# A nanobody against a VOC family protein from Actinomycetota

The target, a VOC family protein from Actinomycetota or possibly one domain of it: MIGTWHGLIINCPKPQQLAPFYAELLDYVTVQDEPDWVVIGKSPDQPGIAFQLDENFVPPTWPELSVPTHLHIDIRIADLDAALAEVERLGGKLRQKSVADFWVCSDPEGLPFCLVKF

The starting binder, a nanobody (VHH) of 126 residues: QVQLVESGGGLVQAGGSLRLSCAVSGRDISDFYAGWFRQAPGKEREFVATIKWSKGTTLYADSVKGRFTISRDTAKNMVFLQMNSLKIEDTALYYCAVNERKRLLVIGSADSYDYWGQGTQVTVSS

Residues are numbered sequentially along each chain, not by an antibody scheme. All structures here are computed, and every verdict on binding comes from a prediction of the interface rather than a measurement.

## The site

The target presents strand residues, including I9, V31 to E34, W37, A50 and Q52, bordered by loop residues H6, G7, D36 and S43 to P47. It combines nonpolar surface with the acidic side chains of E34, D36 and D45.

In the starting model, the binder's framework residue F47 rests against target P44 and D45. In CDR2, K52 and K55 form salt bridges with target E34, while L59 lies against V31 and P44. The binder's CDR3 runs across the site from R103, beside target D36 and W37, to G108, beside P44.

Each trial makes one substitution in the current lead, the best design so far, which is initially the starting binder.

## CDR3 at the P44 to Q46 loop

Trial 1 makes V106L in CDR3. The variant's predicted affinity is lower than that of the current lead. Both valine and leucine sit against target H6, D45 and Q46, so the contacts do not explain the drop. The shorter, beta-branched valine may fit this polar edge better, and it stays.

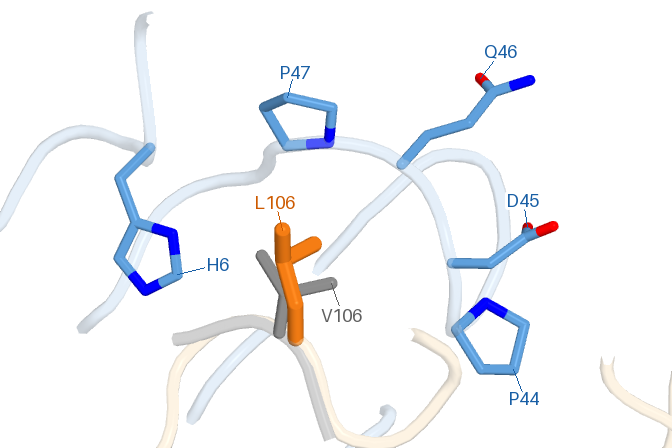
V106L near target H6, D45 and Q46, with the old side chain in gray, the new one in orange and target residues in blue. Throughout, dashed lines are the polar contacts of just the one model drawn; some don't hold up in repeat predictions, and the text doesn't count them.

Trial 2 makes G108A. With it installed, the binder is expected to perform about as well as the current lead. Glycine forms a backbone-to-backbone hydrogen bond with target P44, which alanine trades for side-chain contact with P44 and D45. Elsewhere, binder L105 gains a backbone hydrogen bond to target Q32, and binder F47 loses touch with P44. These changes may roughly cancel, and glycine is retained.

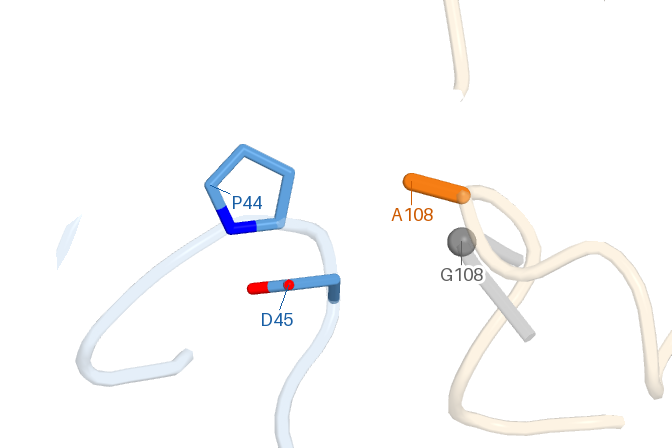
G108A beside target P44 and D45.

## CDR1 and the surface around W37

Trial 3 makes Y33A in CDR1. This form is predicted to grip the target far less tightly. The tyrosine only grazes target Q32, yet with alanine the complex cannot be modelled reliably. So light a contact does not account for the loss; the ring may instead support the binder's own loops. Y33 stays.

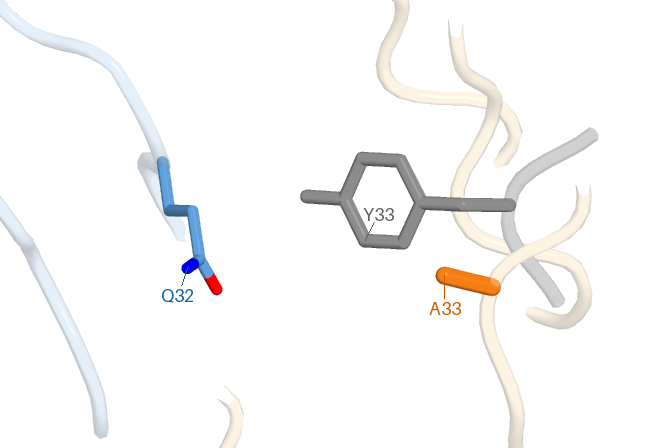
Y33A near target Q32.

Trial 4 makes L105E in CDR3. Computed affinity falls below that of the current lead. Leucine nestles among target H6, G7, I9, W37 and A50, a largely nonpolar patch, whereas the glutamate variant has no dependable placement. A carboxylate there would probably give up water without finding adequate partners. The substitution is dropped.

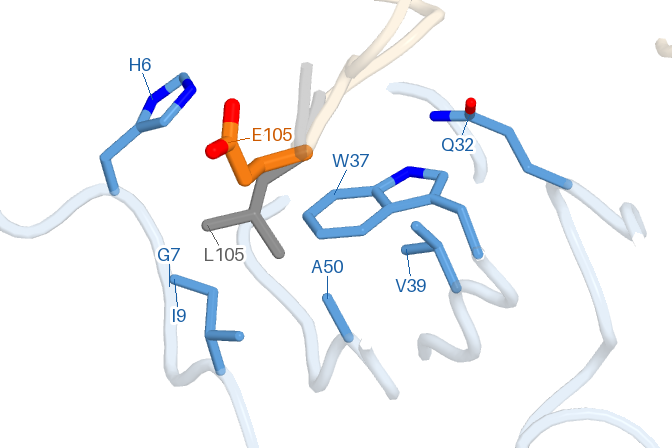
L105E among target H6, G7, I9, W37 and A50.

Trial 5 makes R103G, which is expected to give an inferior binder. Arginine forms a salt bridge with target D36, lies against W37 and donates a hydrogen bond to Q52. Glycine keeps only a faint touch on W37, and binder D31 now comes close to the like charge of target E34. Lost packing, lost positive charge and a looser loop could each contribute. The current lead stands.

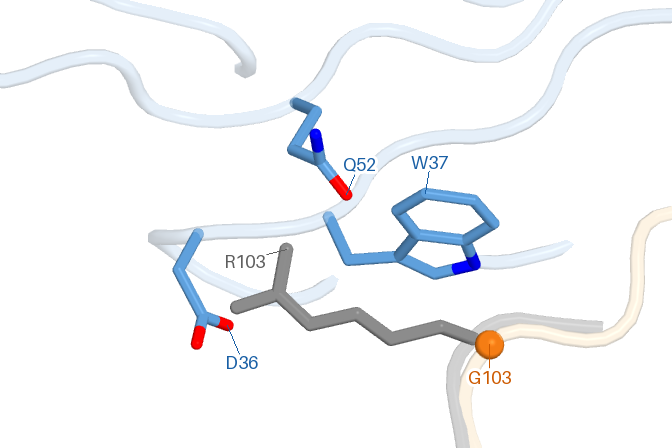
R103G with target D36, W37 and Q52.

Trial 6 returns to CDR1 with Y33M. This form is modelled as holding the target less tightly than the current lead. The tyrosine's light contact with target Q32 again gives way to an uncertain complex. The loss is smaller than with alanine, suggesting that bulk helps but that a flexible chain cannot stand in for the ring. Tyrosine is kept.

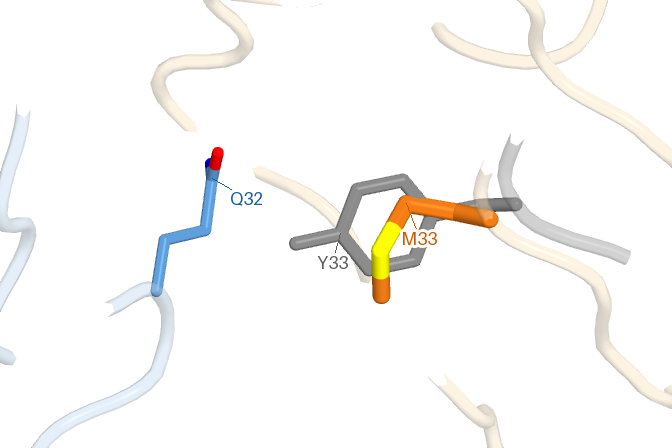
Y33M near target Q32.

Trial 7 makes L105T in CDR3. Its predicted affinity is about the same as the current lead's. Threonine keeps leucine's contacts with target H6, I9 and W37 but loses G7 and A50. It adds hydrogen bonds with H6, involving both its own backbone and the target's. These plausibly offset the smaller nonpolar surface, so a compact, neutral polar residue appears tolerable here. With no gain, leucine remains.

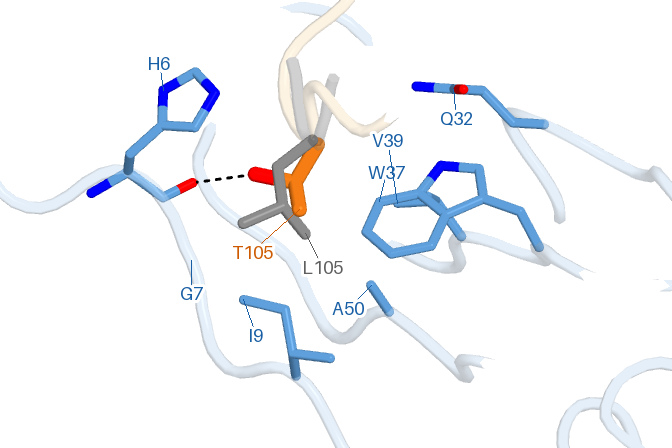
L105T with target H6, G7, I9, W37 and A50.

Trial 8 makes L105Y. With tyrosine installed, the binder is predicted to be far inferior. Leucine's fit between target H6, I9, W37 and A50 is replaced by no trustworthy arrangement. Since leucine and threonine are both accommodated, the likely problem is a ring too long and rigid for the space. It is not carried forward.

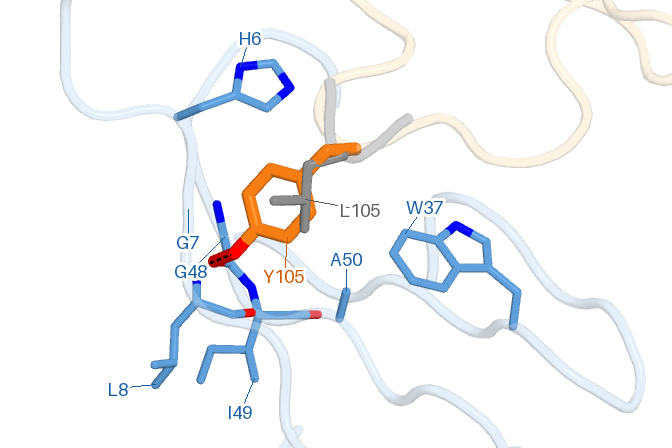
L105Y near target H6, G7, W37 and A50.

## CDR3 between P44 and W37

Trial 9 makes G108Y. This form's computed grip on the target is far weaker. Glycine brings the binder's backbone close enough to hydrogen-bond with target P44, while the tyrosine variant has no reliable position on the target. Alanine gives up that bond without a net penalty, so crowding by the ring is the likelier cause. G108 stays.

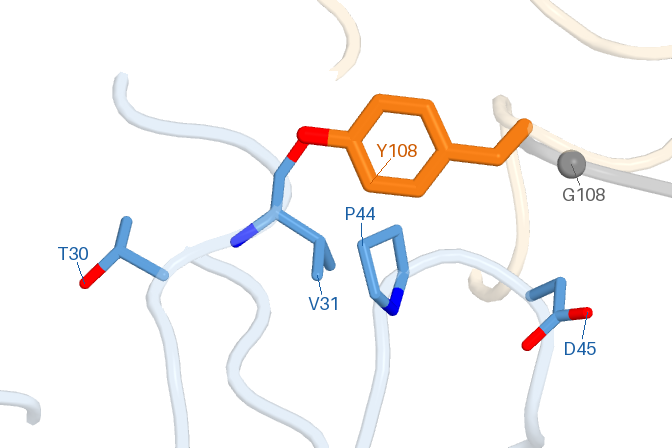
G108Y near target T30, V31, P44 and D45.

Trial 10 makes R103K. The variant's predicted affinity is higher than that of the current lead. Lysine still lies against target W37 but has neither arginine's salt bridge to D36 nor its hydrogen bond to Q52, so the contacts alone do not explain the gain. Read alongside the glycine result, this suggests that a long, positively charged side chain against W37 matters more than those particular polar bonds. R103K joins the current lead.

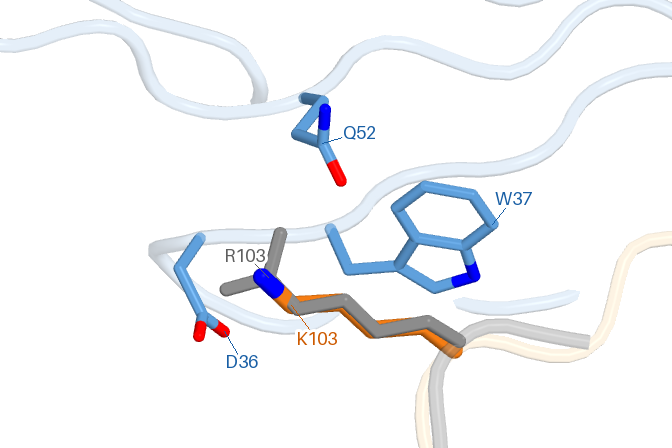
R103K with target D36, W37 and Q52.

Trial 11 makes G108E in the new lead, and the binder is expected to be much poorer for it. In place of glycine's backbone bond to target P44, there is no credible model of the complex. Glutamate would add bulk where only glycine and alanine have been tolerated, and its charge may also repel target D45. The substitution is discarded.

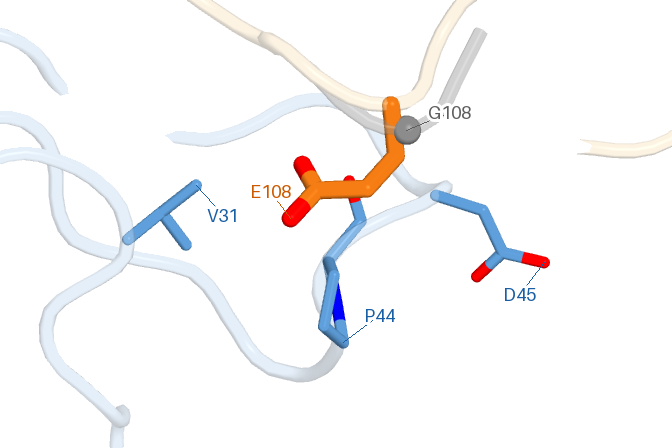
G108E near target V31, P44 and D45.

Trial 12 makes I107M. This form is predicted to hold the target less firmly. Isoleucine only brushes target V31, Q32 and P44, whereas methionine settles against V31 and Q32 and forms a backbone-to-backbone hydrogen bond with P44. The fuller contact does not explain the result. As with V106L, a beta-branched residue is lost, and such residues may help hold CDR3 in shape. I107 is retained.

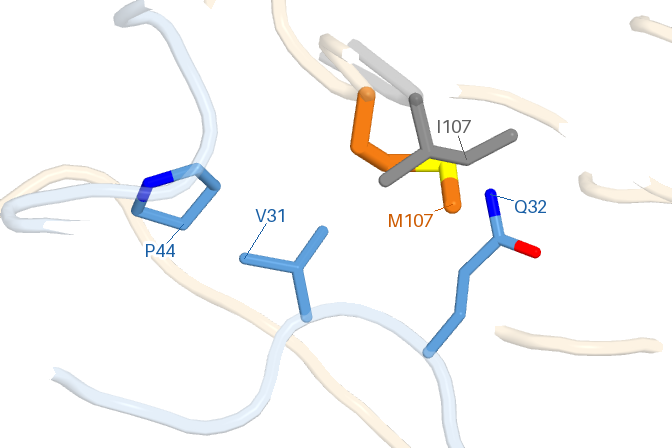
I107M with target V31, Q32 and P44.

## CDR3 along Q32 and behind the interface

Trial 13 makes L104M. Computed affinity rises above that of the current lead. Both residues hydrogen-bond through the backbone to target Q32 and W37, so the contacts offer no clear reason. Unbranched methionine may adapt more easily to this surface while leaving the backbone in place. L104M is carried forward with R103K.

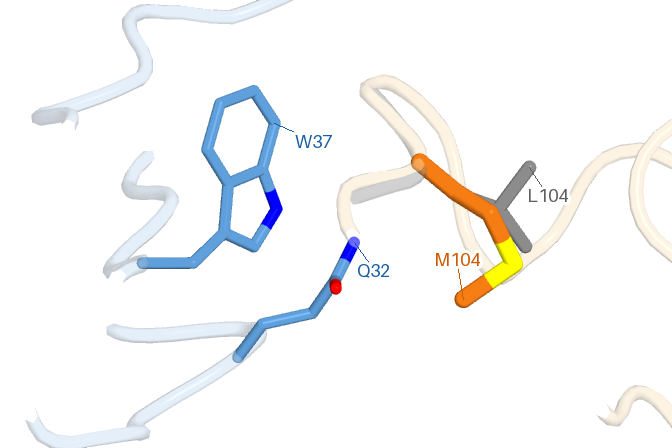
L104M with target Q32 and W37.

Trial 14 makes N99T. With it installed, the binder is predicted to be superior to the current lead. Neither asparagine nor threonine has a lasting contact with the target, but other contacts shift. Binder M104 now rests against target Q32, while binder I107 loses its contact with Q32 and binder K55 loses a hydrogen bond to the backbone of target D33. The benefit is probably indirect, through the way the base of CDR3 positions the loop. N99T is adopted.

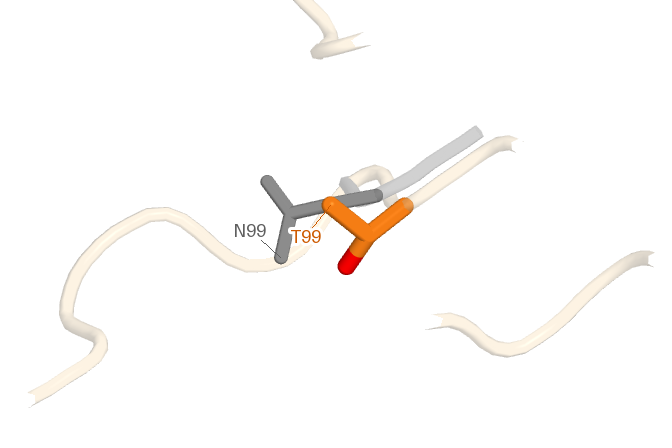
N99T, with no target residue close enough to be drawn.

Trial 15 makes L105D. The aspartate form is modelled as gripping the target less tightly. Of leucine's contacts with target H6, G7, I9, W37 and A50, it keeps only H6, and binder I107 regains contact with target Q32. Threonine is tolerated here while both acids lose ground, which points to negative charge, rather than polarity as such, as the liability. Leucine stays.

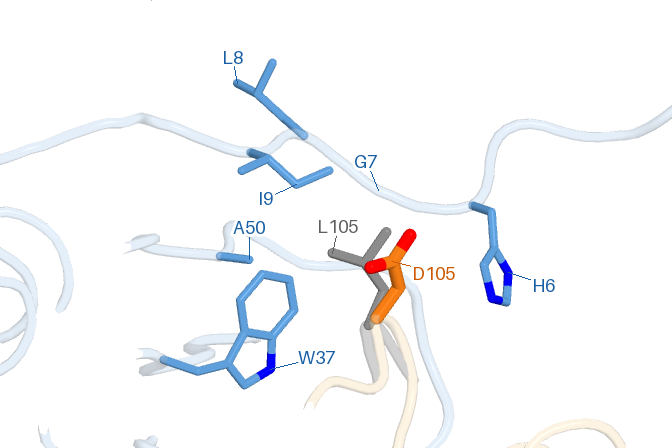
L105D with target H6, G7, I9, W37 and A50.

## The resulting interface

The best design carries N99T, R103K and L104M: QVQLVESGGGLVQAGGSLRLSCAVSGRDISDFYAGWFRQAPGKEREFVATIKWSKGTTLYADSVKGRFTISRDTAKNMVFLQMNSLKIEDTALYYCAVTERKKMLVIGSADSYDYWGQGTQVTVSS

Its predicted binding is far better than that of the starting binder, although the modelled interface is only moderately confident.

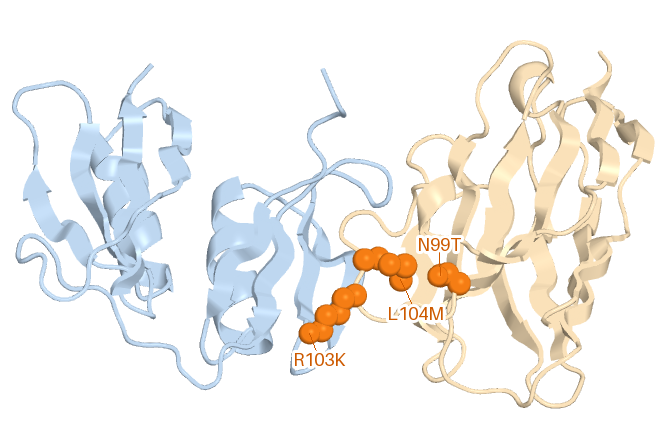
The whole final complex, with the target in pale blue, the binder in pale orange and the side chains that differ from the start as orange spheres.

## What the target wants from a binder

The predictions favor a CDR3 that carries the interface from binder position 103 to 108. At 103, they favor a long, positive side chain against target W37, with lysine ahead of arginine and no need for a salt bridge to D36. At 104, methionine is preferred to leucine, with the backbone bonded to target Q32 and W37. Position 105 suits a modestly sized, uncharged residue, leucine or threonine, against target H6, I9 and W37. Beta-branched V106 and I107 outperform the leucine and methionine tried in their places, and 108 should remain glycine or alanine beside target P44.

Behind these contacts, the models favor threonine at binder position 99 and tyrosine at 33, though neither makes substantial contact with the target. Binder K52 and K55 pair with target E34, and binder F47 and L59 flank target P44, in both the starting and final models; their importance is untested.

The predictions argue against acidic or large aromatic side chains at 105 and 108, against stripping the side chain from 103, and against replacing the ring at 33 with alanine or methionine.